An aspartate in a short loop between helices stands out at this site on the target, a DNA binding protein. With a glutamate before it and an arginine after it, the loop presents opposite charges side by side to the binder, an antibody Fv. Nothing here has been assayed, and all structures and effects on binding are a model's predictions.

The target sequence is MLARLPNVHYGSHMTTKTVGELVSEAIATEDRSEAWVAEQVGMSPSTLRRRIRRGGDFTAPELMRIAHALHIAPVTLLPDEFLSRSA

The starting design is VH: EVQLVESGGGLVQPGGSLRLSCAASGFTLSAVAIHWVRQAPGKGLEWVARIVTILGTTRYADSVKGRFTISADTSKNTAYLQMNSLRAEDTAVYYCAKKDLGKYARFFDVWGQGTLVTVSS VL: DIQMTQSPSSLSASVGDRVTITCRASQDLDYDGYNSLAWYQQKPGKAPKLLIYWASTLQSGVPSRFSGSGSGTDFTLTISSLQPEDFATYYCQQGYDSPLTFGQGTKVEIK

Co-folded model of the target and the binder:
Amino acid sequence: MLARLPNVHYGSHMTTKTVGELVSEAIATEDRSEAWVAEQVGMSPSTLRRRIRRGGDFTAPELMRIAHALHIAPVTLLPDEFLSRSA
Amino acid sequence: EVQLVESGGGLVQPGGSLRLSCAASGFTLSAVAIHWVRQAPGKGLEWVARIVTILGTTRYADSVKGRFTISADTSKNTAYLQMNSLRAEDTAVYYCAKKDLGKYARFFDVWGQGTLVTVSS
Amino acid sequence: DIQMTQSPSSLSASVGDRVTITCRASQDLDYDGYNSLAWYQQKPGKAPKLLIYWASTLQSGVPSRFSGSGSGTDFTLTISSLQPEDFATYYCQQGYDSPLTFGQGTKVEIK
Repeated sequence: MLARLPNVHYGSHMTTKTVGELVSEAIATEDRSEAWVAEQVGMSPSTLRRRIRRGGDFTAPELMRIAHALHIAPVTLLPDEFLSRSA
Repeated sequence: EVQLVESGGGLVQPGGSLRLSCAASGFTLSAVAIHWVRQAPGKGLEWVARIVTILGTTRYADSVKGRFTISADTSKNTAYLQMNSLRAEDTAVYYCAKKDLGKYARFFDVWGQGTLVTVSS
Repeated sequence: DIQMTQSPSSLSASVGDRVTITCRASQDLDYDGYNSLAWYQQKPGKAPKLLIYWASTLQSGVPSRFSGSGSGTDFTLTISSLQPEDFATYYCQQGYDSPLTFGQGTKVEIK
């Protein structure tokens, strides 16, 4: 389990986004409903909404299914800090 | 003032290429989605493509997939539509339009003036 | 894709008339209590202009003679007293599911 990081500002105005925020944004950007995504990935709509609100405590398989349903790369659902530190 | 301005339209032969620009002012591209919507002479509105720079994602209508590429340069606050292998049916006025990233903001609140692309022998 | 069908395709009316345009979606557009339906006005040679979003919310700067109503699959744009500047083509657009699709348009002509 990756440790949660504090919000850190890089340069003038960078803000850390949670996995939940990235999932919510991806759903909105693809002009889908949360109910539709929940159906595609085998969750109730209430479960999906709760996980988004709690910062995105999705399992890796769940993130993969969300990304697949939206036809996006799974890395799109990961915060920039995870990508920067992994590199 | 929030504004979008298209440029780069013109007359081109079938099989040719053009690059359209969509310059934004009064807001940053990172805060929105930019869509291209086209309108053939005397016809209705047809969605073409969109980019969300913050997610790095692009989408295309089936009619243009593989031929058109949407991109953005955030340092210039400008989106682009590269159009290759142009066909007569691509003849249209091309509009860029702004959509906010909000969950319920599923409409285009700012449009550019349009730029005409004519594909003709 | 969600199909959007407008009726009529065109109409002629006199200044001062009440004009109604209908839009039917191929599926329910209710999204968390918001009807994801927008209306645009397009004058010849000009870009579309947003009039109404969420089926009934008037965009800032749009005259109050324009109103939207409806829910689910059936929506109406009403112009309560047609003015000469209302000569235009009107489009509905669904925001429920990708791709965001438009109706075929309704041309309003003044007699």

Numbering runs sequentially along each chain rather than by an antibody scheme. Binder residues and substitutions are labelled heavy-chain or light-chain, and unlabelled residues belong to the target. At the outset, heavy-chain Arg50 and Arg59 form salt bridges with Glu30, and heavy-chain Lys99 with the loop aspartate, Asp31. Light-chain Asp97 and Asp32 pair with Arg32 and Arg49, respectively.

The first step combines heavy-chain p.Arg50His in CDR-H2 with light-chain p.Tyr96Ile in CDR-L3, a pair probably indistinguishable in predicted binding from the starting design, which remains the running best. The histidine gives up the salt bridge to Glu30 but rests against that residue and hydrogen-bonds to Asp31, which may compensate. The isoleucine, like the tyrosine before it, only grazes the loop.

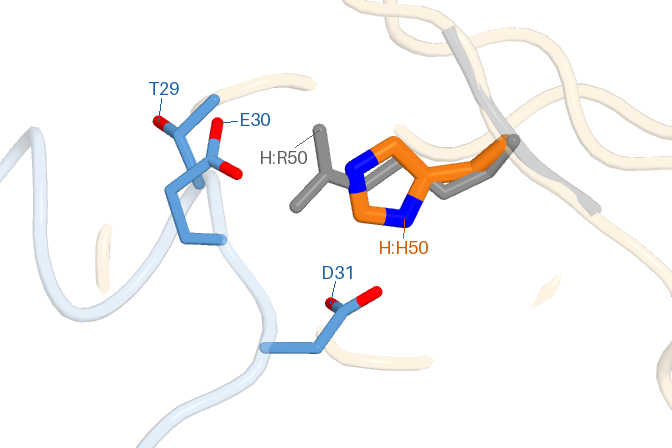
Heavy-chain p.Arg50His near Thr29, Glu30 and Asp31, with the old side chain in gray, the new one in orange and target residues in blue. Dashes in these pictures mark polar contacts in a single prediction; some don't hold up in repeat predictions, and the text doesn't count them.

When light-chain p.Asp97Gln is introduced into the running best, predicted binding is weakened. The CDR-L3 aspartate lies against Arg32 and pairs with its charge. Glutamine stays polar but is longer and neutral, and the variant cannot be placed reliably on the target.

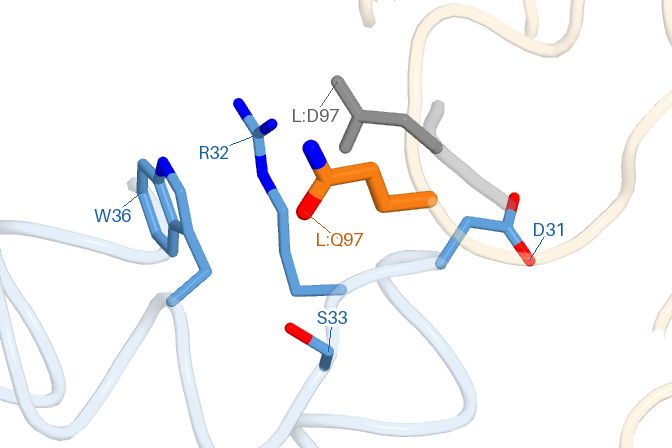
Light-chain p.Asp97Gln with Asp31, Arg32, Ser33 and Trp36.

Consider light-chain p.Asp97Leu, which tends to worsen computed binding. Leucine is close to aspartate in shape but cannot form the salt bridge, and the pose is again uncertain. Together, the polar and nonpolar replacements suggest that the negative charge facing Arg32 is what matters.

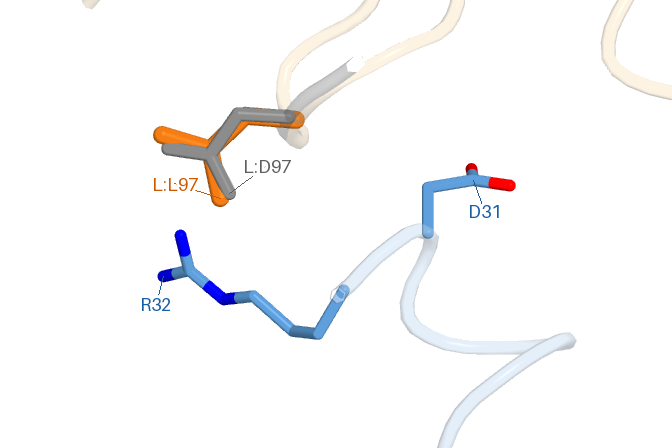
Light-chain p.Asp97Leu, laid onto the earlier pose beside Asp31 and Arg32.

The variant carrying heavy-chain p.Arg106Phe and light-chain p.Asp32Glu is predicted to bind less avidly than the running best. The CDR-H3 arginine rests on Asp31 and donates a hydrogen bond to the Arg32 backbone, which a phenyl ring cannot do. In CDR-L1, glutamate keeps the charge that pairs with Arg49 but lengthens its reach. No dependable pose emerges, and the effects of the two substitutions cannot be separated.

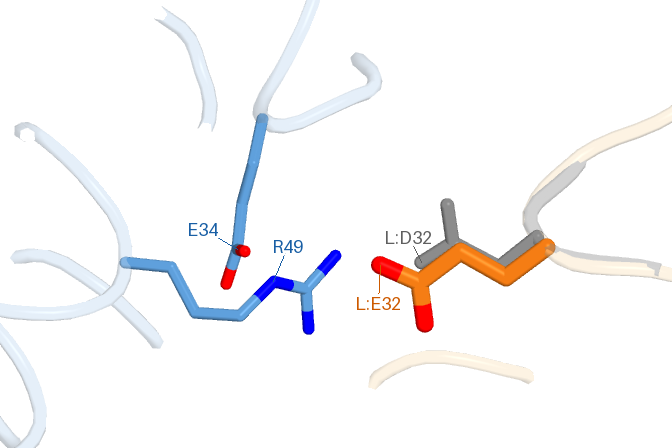
Light-chain p.Asp32Glu, laid onto the earlier pose beside Glu34 and Arg49.

Here heavy-chain p.Arg59Lys keeps modelled binding steady, and the running best stands. The CDR-H2 arginine bridges to Glu30 and hydrogen-bonds to the backbone of Leu70 and His71. Lysine instead bonds to the Glu30 backbone and brings its positive charge close to Arg32. That this costs so little suggests that the arginine's contacts are worth less than they appear.

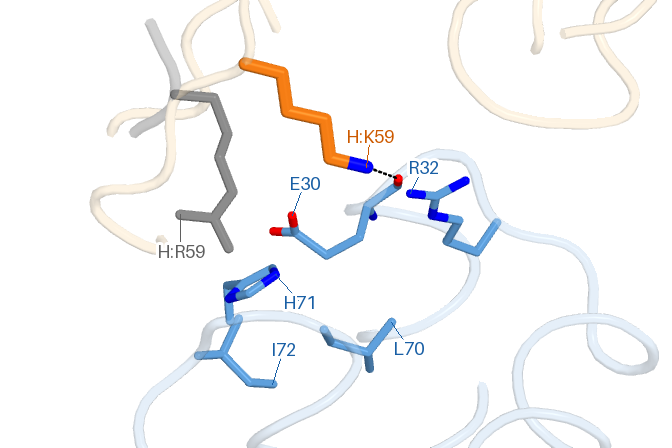
Heavy-chain p.Arg59Lys among Glu30, Arg32, Leu70, His71 and Ile72.

What light-chain p.Asp32Trp does to predicted binding is leave it much as it is, and the substitution is not kept. The salt bridge to Arg49 gives way to a broad indole that lies against Glu34, Arg49, Ile52 and Arg53 and hydrogen-bonds to Glu34. The pose shifts, with heavy-chain Arg50 gaining a salt bridge to Asp31 and heavy-chain Lys103 losing its own to Glu34. Gains and losses appear to cancel.

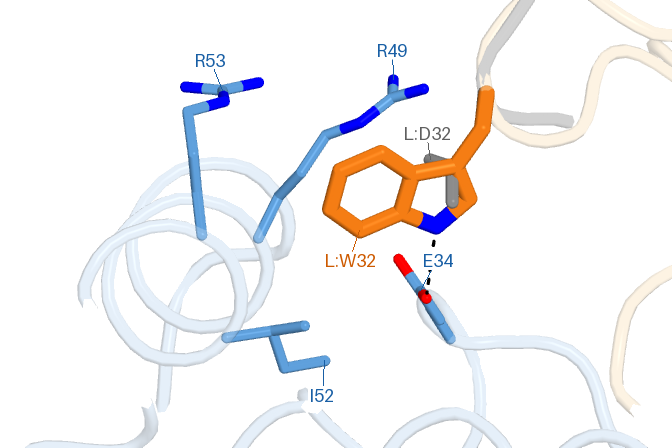
Light-chain p.Asp32Trp with Glu34, Arg49, Ile52 and Arg53.

The next step, heavy-chain p.Arg59Met, is probably tighter in the model and becomes the running best. Methionine surrenders the arginine's salt bridge and hydrogen bonds and merely brushes Glu30 and Arg32. Meanwhile heavy-chain Arg50 gains a salt bridge to Asp31 and a bond to the Glu30 backbone, although some contacts elsewhere lapse. Since arginine and lysine fare alike, a plausible reading is that a neutral side chain sits more comfortably near Arg32 than either cation.

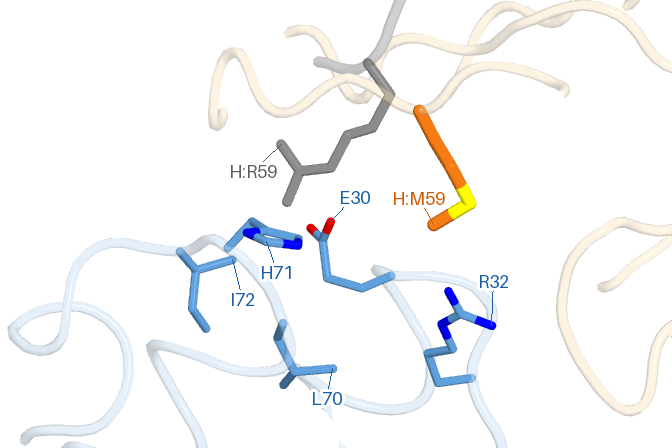
Heavy-chain p.Arg59Met among Glu30, Arg32, Leu70, His71 and Ile72.

When heavy-chain p.Leu55Thr and light-chain p.Gly95Ser are introduced together, predicted binding is improved, and both are carried forward. The CDR-H2 leucine hardly meets Thr29 and Glu30, whereas threonine hydrogen-bonds to Glu30 and rests against Ile72. Light-chain position 95 makes no lasting target contact as glycine or serine, though serine could restrict the flexibility of CDR-L3. The pose shifts, settling heavy-chain Thr57 on His71, heavy-chain Met59 on Arg32 and heavy-chain Leu101 on Thr29. This step alone cannot credit either substitution.

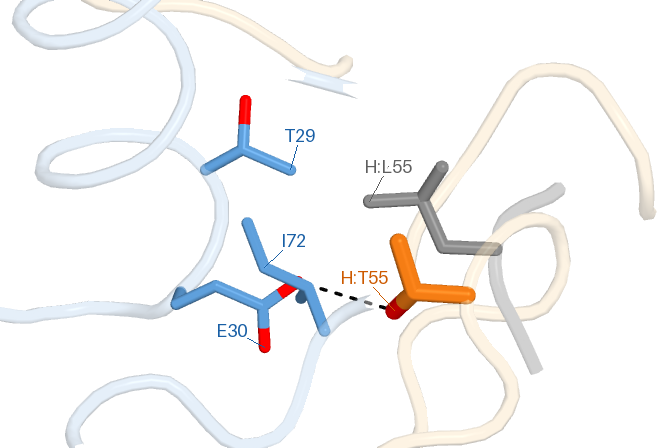
Heavy-chain p.Leu55Thr with Thr29, Glu30 and Ile72.

Consider light-chain p.Tyr31Gln, which tends to improve computed binding and joins the running best. The CDR-L1 tyrosine only leans on Glu34, while the slimmer glutamine keeps that contact and adds a hydrogen bond to the Glu34 backbone. Nearby, light-chain Tyr96 gains a backbone-to-backbone bond with Ser33 and light-chain Asp97 meets Trp36, although light-chain Asp32 loses a salt bridge to Arg53. The amide seems to let the light chain fit this helix end more closely.

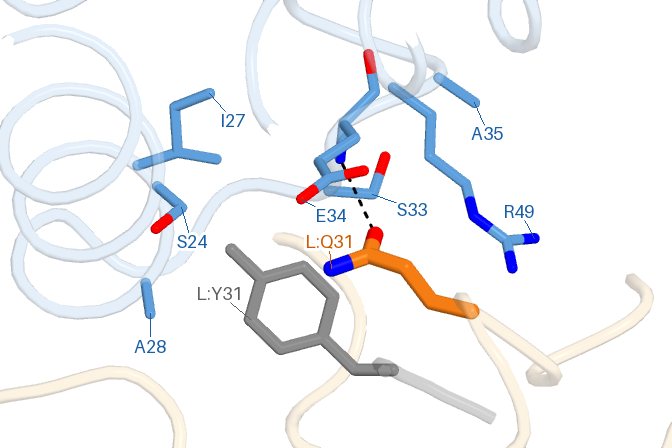
Light-chain p.Tyr31Gln near Ser33, Glu34, Ala35 and Arg49.

The variant with heavy-chain p.Asp100Gln and light-chain p.Gln31Tyr is expected to bind far less avidly than the running best. Restoring tyrosine removes the amide that bonds to the Glu34 backbone, while the CDR-H3 aspartate has no stable target contact to lose. The complex cannot be modelled with confidence. The reversion probably contributes, but it is not isolated here.

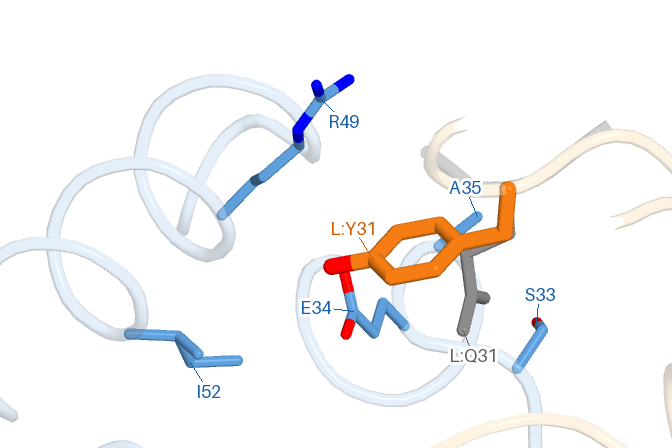
Light-chain p.Gln31Tyr, laid onto the earlier pose near Ser33, Glu34, Ala35 and Arg49.

Here heavy-chain p.Thr55Leu keeps predicted binding steady and is not adopted. Leucine abandons Glu30 and Ile72 for Ala3 and Leu5, near the target's amino terminus. Threonine is thus dispensable in this background, which hints that light-chain Ser95 contributes to the earlier paired gain, although the leucine's new packing may simply offset its losses.

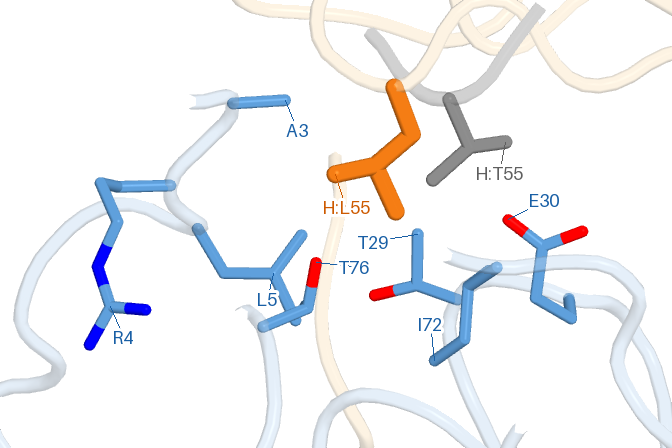
Heavy-chain p.Thr55Leu with Ala3, Leu5, Glu30 and Ile72.

What heavy-chain p.Thr55Leu and heavy-chain p.Asp100Gln together do to computed binding is leave it essentially as it is, so the running best is unchanged. The leucine loses the threonine's hydrogen bond and this time only skims Tyr10, Glu30 and Ile72. The glutamine, like the aspartate, stays clear of the target. Heavy-chain Gln100 is therefore tolerated in at least this setting.

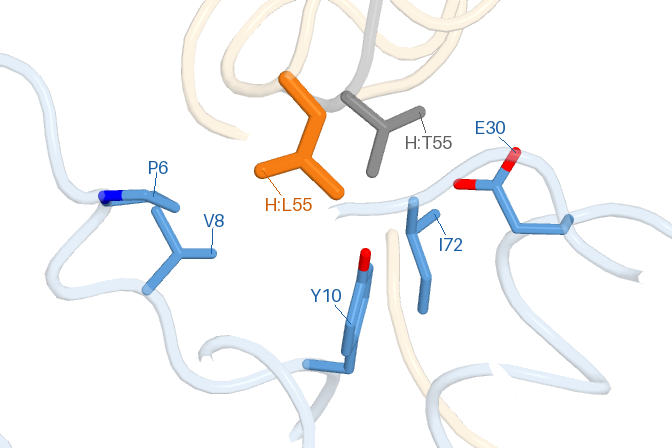
Heavy-chain p.Thr55Leu with Tyr10, Glu30 and Ile72.

Heavy-chain p.Gly102Lys is probably looser than the running best, by prediction, and is set aside. The CDR-H3 glycine bonds to Thr29 through its backbone, whereas lysine finds no lasting partner. Its neighbors also let go, heavy-chain Leu101 of Thr29 and heavy-chain Lys103 of Ser24. Glycine may permit a close approach or a backbone turn that a long side chain hinders.

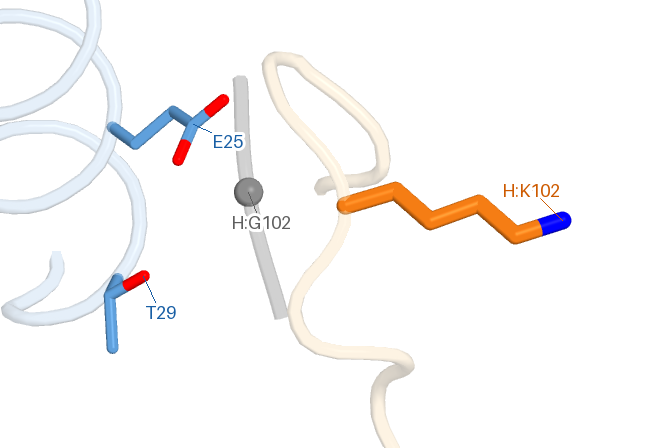
Heavy-chain p.Gly102Lys beside Glu25 and Thr29.

When heavy-chain p.Arg50Ile is introduced, predicted binding is greatly weakened. In the running best this arginine forms salt bridges with both Glu30 and Asp31 and bonds to the Glu30 backbone. Isoleucine can do none of this, and no credible pose is found. Given the earlier tolerance of histidine, albeit in a different design, the position seems to need a hydrogen-bond donor facing these carboxylates.

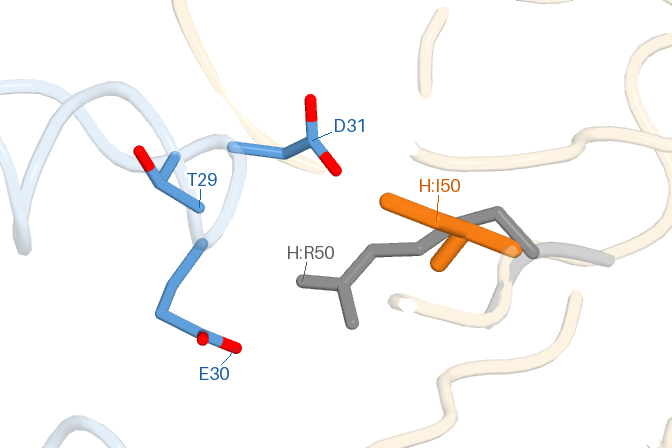
Heavy-chain p.Arg50Ile, laid onto the earlier pose beside Thr29, Glu30 and Asp31.

Consider heavy-chain p.Asp100Gln with heavy-chain p.Ala105Ser, a pair that tends to worsen modelled binding sharply. Neither position holds a target contact before or after, yet the pose shifts, heavy-chain Lys103 loses Ser24 and light-chain Asp32 no longer rests on Arg49. Direct contacts do not explain so large a loss. An altered CDR-H3 shape is possible, arising from the serine or from the combination.

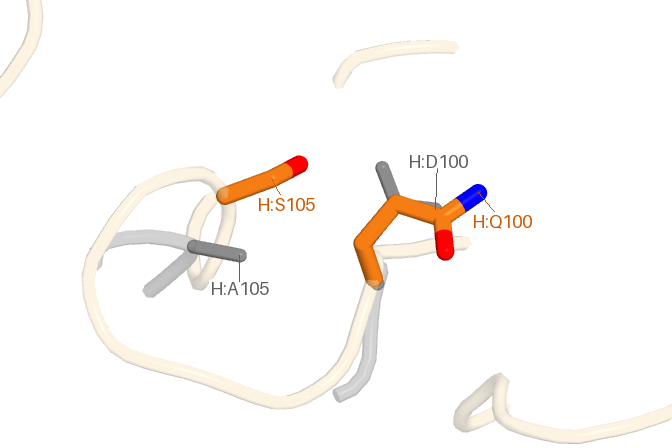
Heavy-chain p.Asp100Gln and p.Ala105Ser, with no target residue close enough to be drawn.

The light-chain p.Leu100Ala variant is predicted to bind less avidly than the running best. The CDR-L3 leucine scarcely reaches Asp31, and alanine loses even that. Contacts from heavy-chain Thr55, Thr57 and Met59 to Ile72, His71 and Arg32 also lapse, suggesting that the leucine's bulk helps to support the neighboring heavy chain.

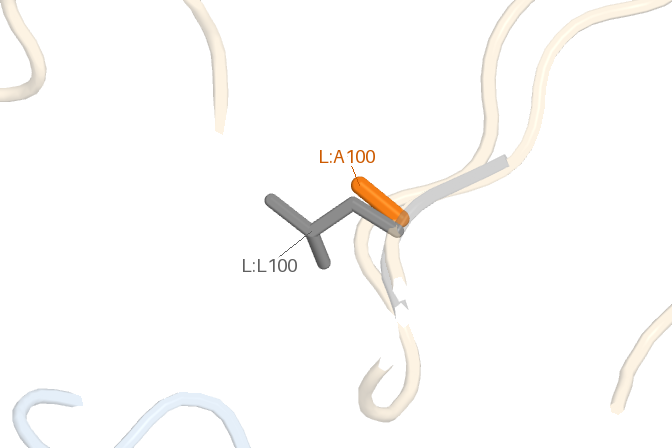
Light-chain p.Leu100Ala, with no target residue close enough to be drawn.

Here light-chain p.Ser98Gln lowers computed binding. The CDR-L3 serine bonds to the Asp31 backbone through both its backbone and its hydroxyl, and its backbone also bonds to Arg32. Of these bonds, glutamine keeps only the backbone pairing with Asp31. It lies against Arg32 while heavy-chain Met59 loses that contact, so the longer side chain may crowd the loop.

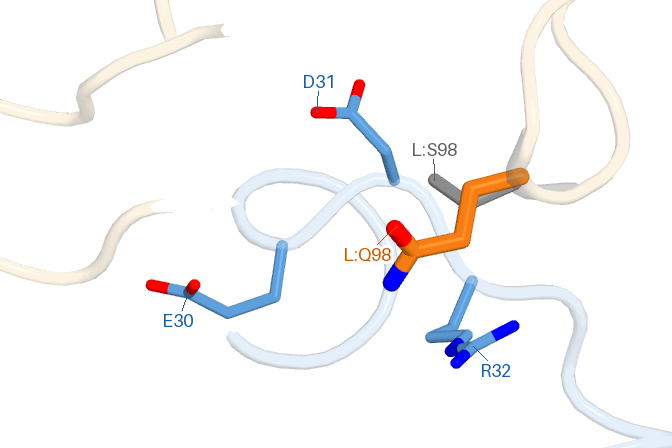
Light-chain p.Ser98Gln with Glu30, Asp31 and Arg32.

What heavy-chain p.Arg106Glu does to predicted binding is weaken it severely. The arginine rests on Ala28 and hydrogen-bonds to the Arg32 backbone. Glutamate cannot donate that bond and would bring negative charge near Asp31, and the pose becomes unreliable. The earlier loss with phenylalanine, though confounded by a second substitution, is consistent with a need for a donor here.

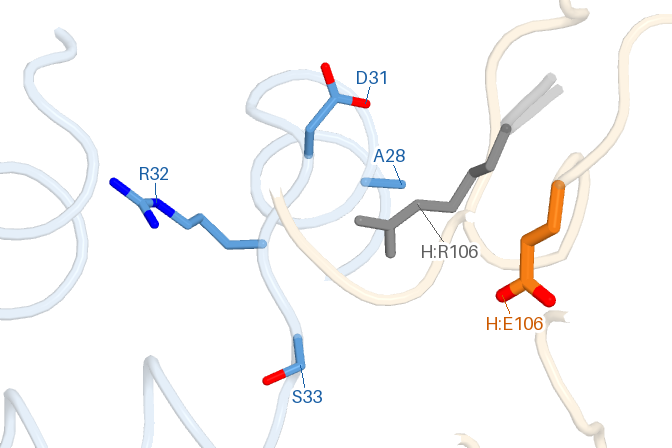
Heavy-chain p.Arg106Glu with Ala28, Asp31, Arg32 and Ser33.

The best design overall carries heavy-chain p.Leu55Thr and p.Arg59Met with light-chain p.Tyr31Gln and p.Gly95Ser. It is predicted to bind far better than the starting design, through a confidently modelled interface.

Its sequence is VH: EVQLVESGGGLVQPGGSLRLSCAASGFTLSAVAIHWVRQAPGKGLEWVARIVTITGTTMYADSVKGRFTISADTSKNTAYLQMNSLRAEDTAVYYCAKKDLGKYARFFDVWGQGTLVTVSS VL: DIQMTQSPSSLSASVGDRVTITCRASQDLDQDGYNSLAWYQQKPGKAPKLLIYWASTLQSGVPSRFSGSGSGTDFTLTISSLQPEDFATYYCQQSYDSPLTFGQGTKVEIK

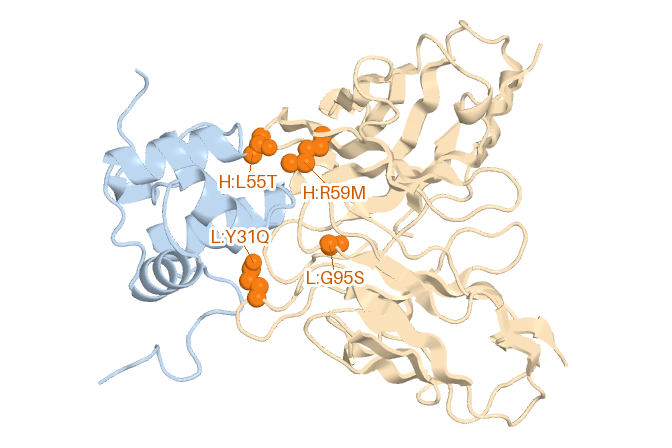
The whole final complex, with the target in pale blue, the binder in pale orange and the side chains that differ from the start as orange spheres.

The predictions favor a binder that matches the charges and exposed backbone of the stretch from Glu30 to Glu34. Heavy-chain Arg50 faces Glu30 and Asp31, supported by heavy-chain Lys99, while heavy-chain Arg106 bonds to the Arg32 backbone and light-chain Asp97 pairs with its side chain. Around this core, they favor neutral methionine at heavy-chain 59, glutamine at light-chain 31, a small serine at light-chain 98, glycine at heavy-chain 102 and leucine's bulk at light-chain 100. Light-chain Ser95 is worth retaining, though its contribution is never isolated, while heavy-chain 55 accepts threonine or leucine and light-chain 32 aspartate or tryptophan. They disfavor an aliphatic side chain at heavy-chain 50, an acid at heavy-chain 106, loss of charge at light-chain 97, long side chains in place of the small ones, and the joint change of heavy-chain Asp100 and Ala105, even though neither touches the target.